# Side-chain changes in an antibody Fv directed at a GAF domain

The target was a GAF domain-containing protein from Pseudomonadota.

Target sequence: MSTLLCKVMAFQPQEGDFLMIAGVGWKPGYVGHARAGADLESPAGFAFQTRRAVISNHLQAEARFRTPRILADHNVKRAINVVLLVADEPYGVLEVDSPLDGRFTEADLAFMRPLPIS

Starting Fv, numbered sequentially along each chain: VH: EVQLVESGGSVVQPGRALRLSCAASGITSSWPGMYWVRQAPGKGLEWLGVIFWVGGLKYYADSVKGRFTISRDNSKNTLYLQMNSLRIEDTAVYYCAKDGGDDRRSDDDTGVWGQGTTVTVSS VL: QSVLTQPRSVSGSPGQSVTISCTGTSSDVGITIFLSWYQQHPGKAPKFMIYDNSNRRSGVPDRFSGSKSGNTASLIISGLQAEDEADYYCSSLLTKEALVFGGGTQLTVL

The predicted pose of the binder on its target:
């Protein structure tokens, strides 16, 4: 946990992409400024559009998705992306990243999902 | 529960256009996407394209790209497939479908298919 | 061309178990992210049976089960019955094609 990075990517309707609005562990200049695509080749885009979690345990060999540059800039090796819903509507994506070898699993998704807010 | 009903299928000549409709009912929240799928006589299922609710993102199969257009009227909860420059090989039963996969949703929000509408392209 | 490969046909006798496989290409790490199974009787629309690899849709008999290991998913039908004779399709969400179907498997009940 203490070696993890995390961020919230909020969907921007007018731009059609995501803006990083919050995060922990990132170098200065990323929070409030970094952007990501909302297409299906973007891990955040896939999670957002399909509402299915994306687990990437081998980013250096990842062929399903375009790996965001910010992850390479931080030597991230594995990531989880989970859609954030507000009142049952997609708001953005929560992402947890690790520069360490290991595996994220389906059990880790339960830890990332917030309790229902009704 | 979600229900999907396709309509607009008919017999048309090659080169003509046809618009299919998919009326959706029972939708209570956003959904990840709406698909058009077809099945030619004696053949398997072929995905044609998808429209996602948020951002208007659309994808098309190469076989129909440039000829078919997916659109949606949210006020009518209706999905459309505009088919231009129809060919004999476009003869099929056309289905609309909703993918319901969602890590946070109950079984009631799972995927559903319509019953299909038949398009026959012949001279 | 399908990214998901299914056998063309399988057969079994009433009361036996059959397994229908669905294999993704090995060129993509984990390309079959969420896999679904559909049953189609002649002249009917496909019926959604299994979603997200192993979750049985409400109303589907518990003799139908799904699993996934690596790039291979399996639909297992135990206690085979005559009405199980149908075509079975797997499908998955992919990053480049959104939704893809396997070629289908014809199940014959002998």
């Amino acid at each position: 946990m203490s070696t993890l990075l995390c961020k919230v990517m909020a969907f921007q309707p007018q731009e059609g992409d995501f803006l990083m609005i919050a995060g922990v562990g990132w170098k200065p200049g990323y929070v409030g400024h970094a952007r990501a695509g909302a297409d299906l080749e973007s891990p955040a885009g896939f999670a957002f559009q399909t509402r299915r979690a994306v687990i990437s345990n081998h980013l250096q060999a990842e062929a399903r998705f375009r790996t965001p540059r910010i992850l390479a800039d931080h030597n991230v090796k594995r990531a989880i992306n989970v859609v954030l819903l507000v009142a049952d509507e997609p708001y953005g994506v929560l992402e947890v990243d690790s520069p360490l070898d290991g595996r994220f699993t389906e059990a880790d998704l339960a830890f990332m999902r917030p309790l229902p807010i009704s | 529960e979600v229900q999907l009903v396709e309509s607009g299928g008919s017999v048309v000549q090659p080169g003509r256009a046809l618009r299919l409709s998919c009326a959706a009912s029972g939708i209570t929240s956003s959904w990840p996407g709406m698909y058009w799928v077809r099945q030619a006589p004696g053949k398997g299922l072929e995905w044609l394209g998808v429209i996602f609710w948020v951002g208007g993102l659309k994808y098309y199969a190469d076989s129909v790209k440039g000829r078919f257009t997916i659109s949606r009227d949210n006020s009518k909860n209706t999905l459309y497939l505009q088919m231009n420059s129809l060919r004999i090989e476009d003869t099929a039963v056309y289905y609309c479908a909703k993918d319901g996969g969602d890590d946070r949703r109950s079984d009631d929000d799972t995927g559903v298919w319509g019953q299909g509408t038949t398009v026959t392209v012949s001279s | 061309q399908s990214v998901l490969t299914q056998p063309r046909s399988v057969s079994g006798s009433p009361g036996q178990s059959v397994t229908i496989s669905c294999t993704g290409t090995s060129s993509d790490v984990g390309i079959t992210i969420f896999l679904s199974w559909y049953q189609q009787h002649p002249g009917k629309a496909p019926k959604f049976m299994i979603y997200d690899n192993s979750n049985r849709r409400s109303g589907v008999p518990d003799r139908f089960s799904g699993s996934k290991s690596g790039n291979t998913a399996s639909l297992i039908i135990s206690g085979l019955q005559a009405e199980d004779e149908a075509d079975y399709y797997c499908s998955s969400l992919l990053t480049k094609e959104a939704l893809v179907f396997g070629g289908g498997t014809q199940l014959t009940v002998l």

All structures and binding effects described here came from computation rather than experiment.

## G to Y at heavy position 101

Heavy G101, in CDR-H3, grazed target T50 and R52. With tyrosine there, the modelled interaction was about as strong as before. The ring lay against target R51 and R52 and hydrogen-bonded to the R51 backbone, but heavy D102 and D103 lost contacts with those arginines, perhaps cancelling the gain. The starting design remained the current lead.

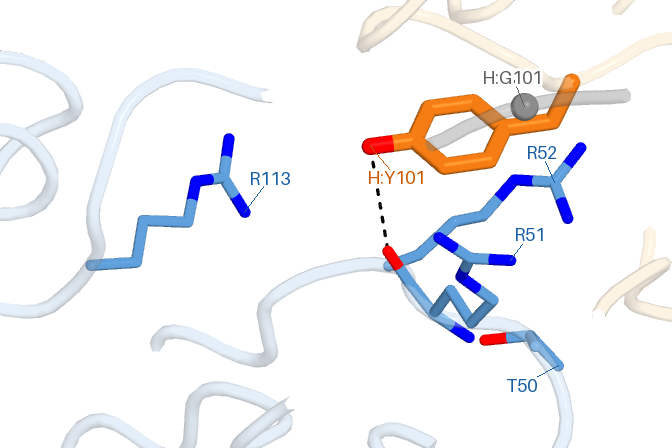
Heavy G101Y near target T50, R51, R52 and R113, with the old side chain gray, the new one orange and target residues blue. In every panel, a dashed line is a polar contact in that particular model; the description keeps to bonds found in a majority of the models.

## S to G at heavy position 30

Heavy S30, in CDR-H1, hydrogen-bonded to target R51 through its backbone and also bonded to the D88 backbone. Glycine left predicted binding essentially unchanged and was not adopted. Only the R51 bond survived, suggesting that the serine hydroxyl contributed little.

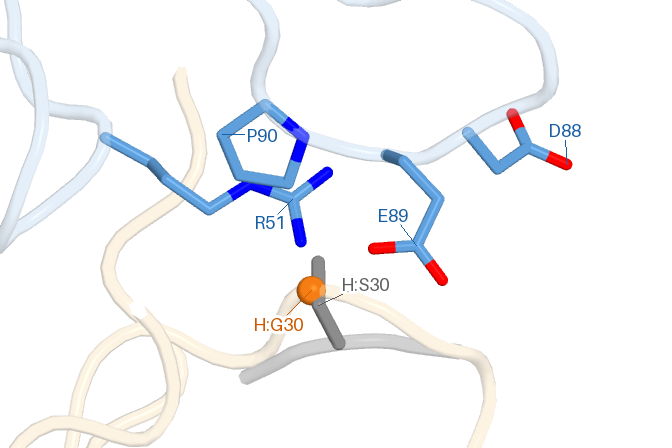
Heavy S30G with target R51, D88, E89 and P90.

## P to T at heavy position 32

Heavy P32 rested against target T50 and R51. The threonine design was level with the current lead by the score and was set aside. It retained only the R51 contact, so touching T50 from here seemed dispensable.

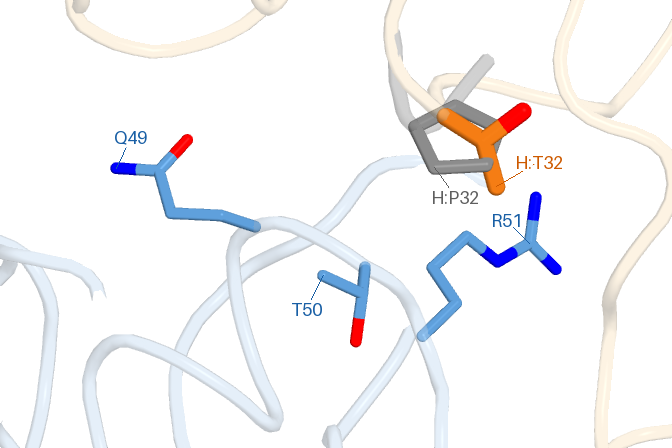
Heavy P32T with target Q49, T50 and R51.

## F to Y at light position 34

Light F34, in CDR-L1, lay against target R52. Tyrosine was predicted to strengthen binding, and this design became the current lead. The ring kept R52 and reached target F46, while the hydroxyl bonded to the A53 backbone. Anchoring the ring to a main-chain partner probably outweighed the contacts that heavy P32 and D103 lost around target R51 and R52.

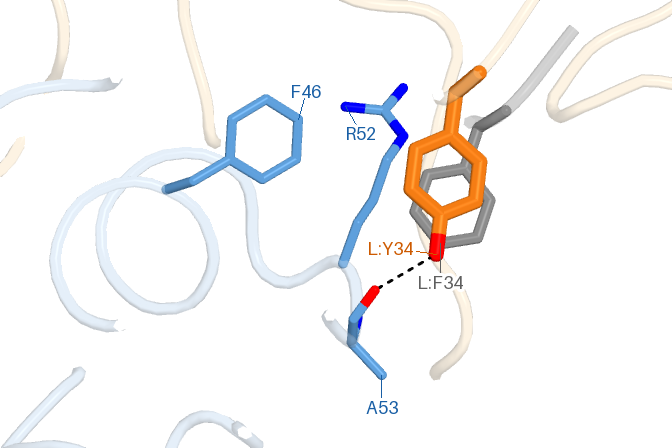
Light F34Y with target F46, R52 and A53.

## L to S at light position 94

Light L94, in CDR-L3, made only glancing contact with target L40. On its replacement by serine, the modelled interface deteriorated. Serine brushed target L40 and F46, and heavy W53 gained a hydrogen bond to target E89, but light Y34 lost its contact with F46. The leucine, which was retained, may have supported the surrounding loops.

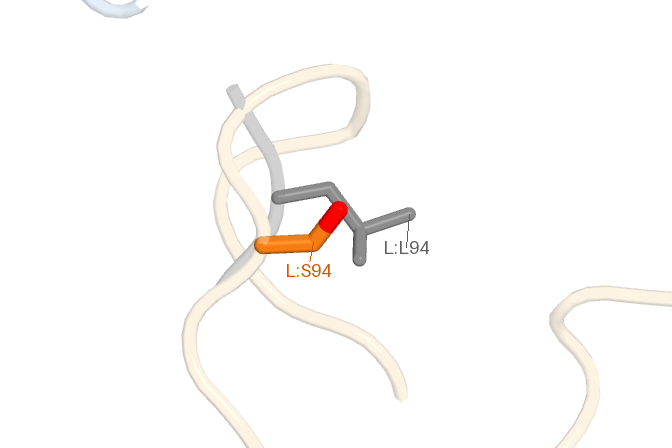
Close-up of light L94S.

## G to S at heavy position 55 and D to F at heavy position 107

Heavy G55, in CDR-H2, skimmed target F11, while heavy D107, in CDR-H3, had no lasting partner. The paired changes were expected to help, and both entered the current lead. S55 met F11 and hydrogen-bonded to target Q49, whereas F107 only grazed R52. Heavy P32 regained target R51, and heavy R104 reached L85. A small polar residue plausibly suited the space beside Q49, although neither change was tested alone.

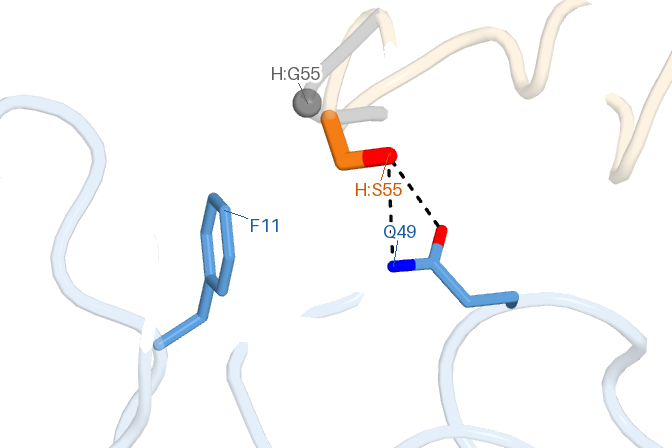
Heavy G55S with target F11 and Q49.

## Y to H at heavy position 59 and D to Q at light position 28

Heavy Y59 lay against target L40 and hydrogen-bonded to its backbone; light D28 made no persistent contact. With both changed, the modelled interaction got weaker, and the pair was dropped. Neither new residue engaged the target, and heavy S30 lost its bond to target D88. Histidine was probably too short to replace tyrosine, though the light change may have contributed.

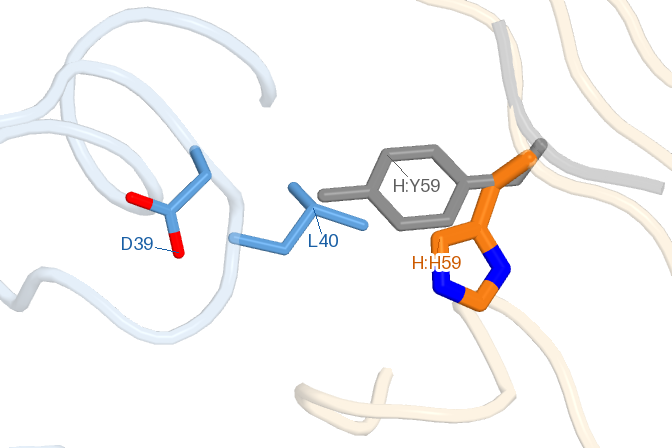
Heavy Y59H with target D39 and L40.

## L to V at light position 35

Light L35 had no stable contact with the target. Valine was expected neither to help nor to hurt and was not kept. It also stayed clear of the target, and a new salt bridge between light K96 and target E41 brought no evident benefit.

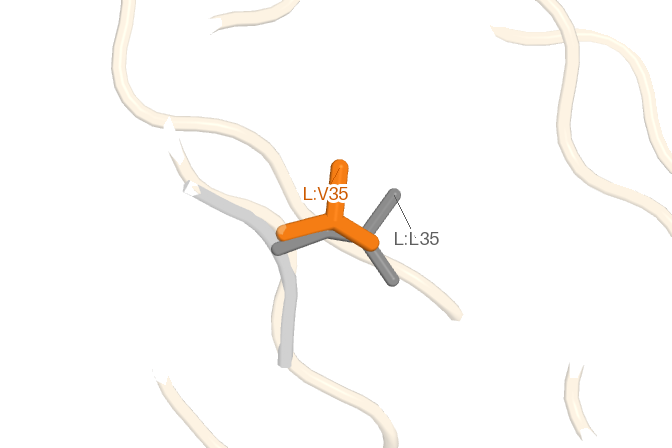
Close-up of light L35V.

## P to K at heavy position 32, D to G at heavy position 103 and D to Y at light position 52

Heavy P32 touched target T50 and R51. Heavy D103 bonded to the target backbone at R51 and A53 and formed a salt bridge with R113, while light D52 paired with target R52. The combined design was far inferior by the score and was discarded. It could not be reliably placed on the target. Removing acids and adding a lysine beside these arginines probably spoiled the charge match.

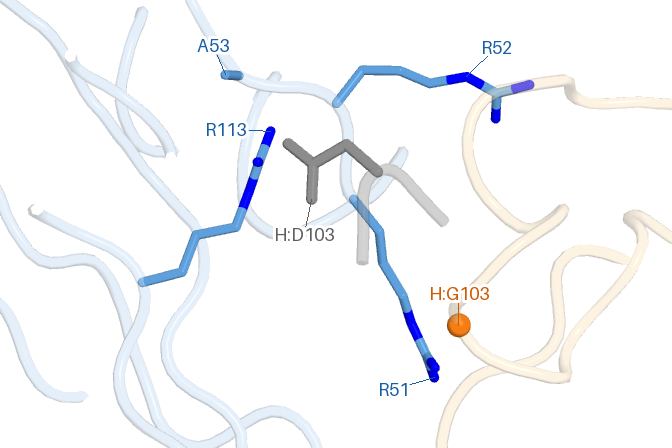
Heavy D103G, superimposed on the earlier design's pose, with target R51, R52, A53 and R113.

## W to L at heavy position 53, V to A at heavy position 54 and G to D at heavy position 100

Of these residues, only heavy V54 consistently touched the target, at F48 and P90. The modelled interface improved, and all three changes passed into the current lead. A54 preserved both contacts, L53 and D100 found no lasting partners, and heavy R104 gained a salt bridge to target D88. Reduced bulk in CDR-H2 or extra negative charge near the target's arginines may have helped, but the contacts did not single out a cause.

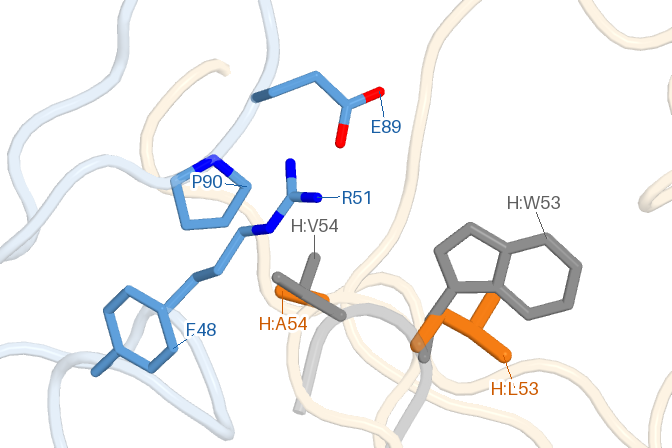
Heavy V54A and W53L with target F48, R51, E89 and P90.

## W to D at heavy position 31, A to V at heavy position 54 and S to Y at heavy position 55

The backbone of heavy W31 bonded to target R51, heavy A54 touched target F48 and P90, and heavy S55 engaged target F11 and Q49. Together, the changes were predicted to weaken binding sharply, and none was kept. D31 lost R51, Y55 lay across F11 and P13 without the Q49 bond, and the bridge from heavy R104 to target D88 vanished. V54 made the same contacts as alanine and had served in earlier leads, so the other changes were likelier causes.

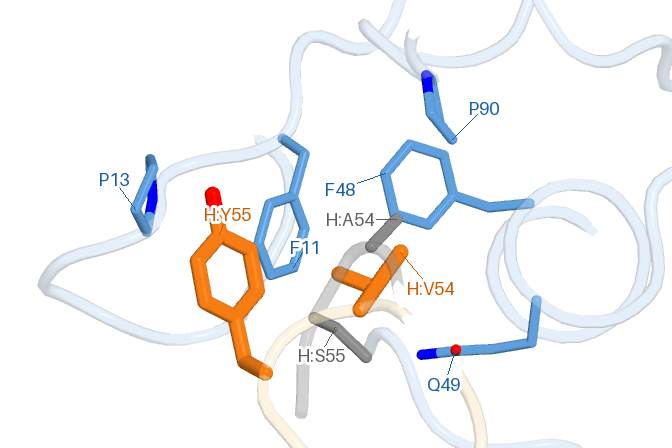
Heavy A54V and S55Y with target F11, P13, F48, Q49 and P90.

## D to P at heavy position 99

Heavy D99, in CDR-H3, formed a salt bridge with target R52. Proline made the modelled interaction much weaker, so aspartate stayed. The bridge disappeared, as did the contacts of light L93 with target R52 and light T95 with target E41. The acid probably held R52 in place between the chains, although proline may also have distorted the loop.

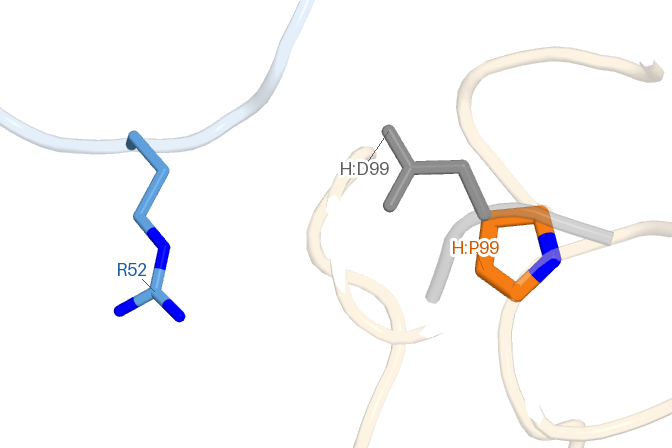
Heavy D99P with target R52.

## A to R at heavy position 54 and Y to D at heavy position 59

Heavy A54 sat against target F48 and P90, and heavy Y59 held target L40. This pair was expected to hurt badly and was rejected. No dependable binding arrangement emerged. Both changes put charge against nonpolar residues, and either could have been responsible.

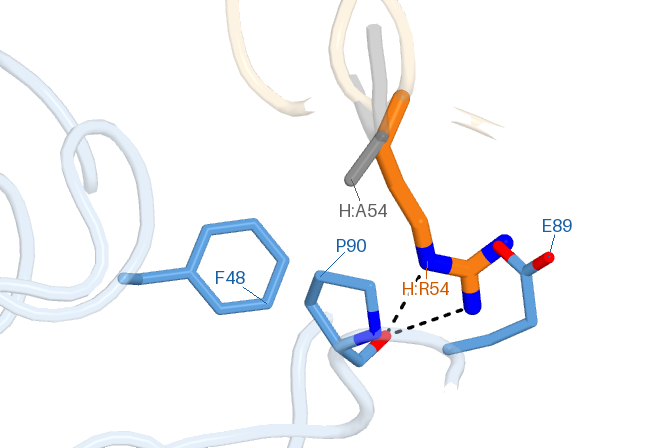
Heavy A54R with target F48, E89 and P90.

## G to L at heavy position 101

In the current lead, heavy G101 lightly touched target T50, R51 and R52. Leucine made no clear difference to predicted binding, and glycine was retained. It settled against R52, but heavy R104 lost target L85 and D88. As with tyrosine, added bulk seemed to trade one contact for another.

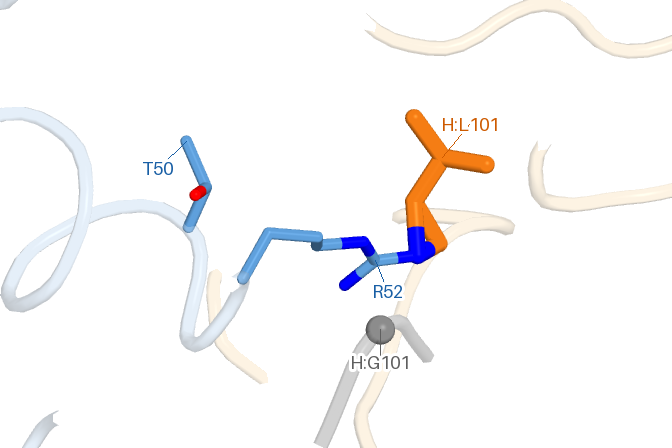
Heavy G101L with target T50 and R52.

## W to G at heavy position 31, F to Y at heavy position 52 and S to N at heavy position 55

Heavy W31 made a backbone bond to target R51, heavy F52 lay against target L40, Q49 and T50, and heavy S55 contacted target F11 and Q49. The modelled interface deteriorated severely, and the current lead stood. The complex was too uncertain for contacts to be assigned. A loosened CDR-H1 or a crowded CDR-H2 could each have explained the result.

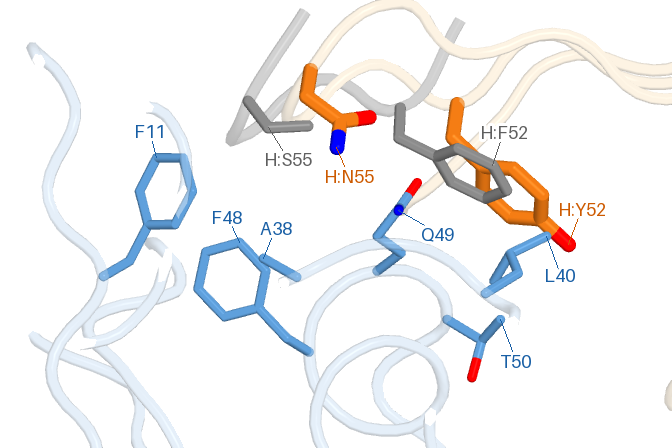
Heavy F52Y and S55N with target F11, A38, L40, F48, Q49 and T50.

## The best design and the target's preferences

The best design carried light F34Y and heavy W53L, V54A, G55S, G100D and D107F. It was far superior to the start by the score, and its interface was predicted with confidence.

Its sequences were: VH: EVQLVESGGSVVQPGRALRLSCAASGITSSWPGMYWVRQAPGKGLEWLGVIFLASGLKYYADSVKGRFTISRDNSKNTLYLQMNSLRIEDTAVYYCAKDDGDDRRSFDDTGVWGQGTTVTVSS VL: QSVLTQPRSVSGSPGQSVTISCTGTSSDVGITIYLSWYQQHPGKAPKFMIYDNSNRRSGVPDRFSGSKSGNTASLIISGLQAEDEADYYCSSLLTKEALVFGGGTQLTVL

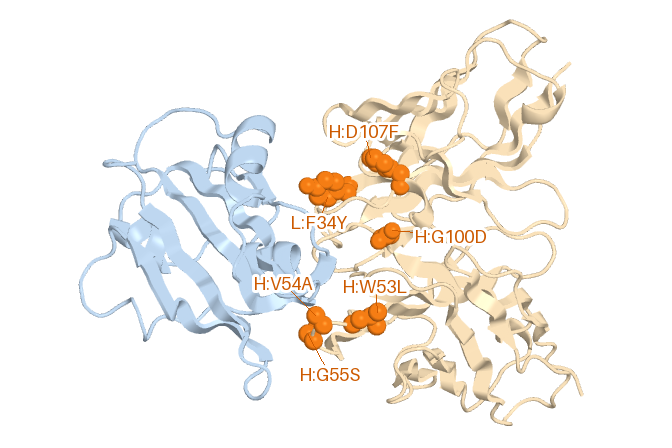
The final complex, with the target pale blue, the binder pale orange and side chains differing from the start as orange spheres.

The predictions favored acids around target R52, supplied by heavy D99 and light D52, and a tyrosine at light 34 that reached target F46 and the A53 backbone. Heavy D103 lay against target R113, and heavy R104 paired with target D88. Light I33, L93 and T95 covered target F46, though they were never varied.

In CDR-H2, the favored designs had a small nonpolar residue at heavy 54 against target F48 and P90, serine at heavy 55 beside target Q49, and phenylalanine at heavy 52 and tyrosine at heavy 59 against target L40. Much of this evidence came from combined changes.

The predictions argued against removing acids near the arginines, placing charge at heavy 54 and 59, and shortening light L94 to serine. Designs that both replaced heavy W31 and enlarged heavy S55 also fared poorly, while extra bulk at heavy 101 brought no predicted gain.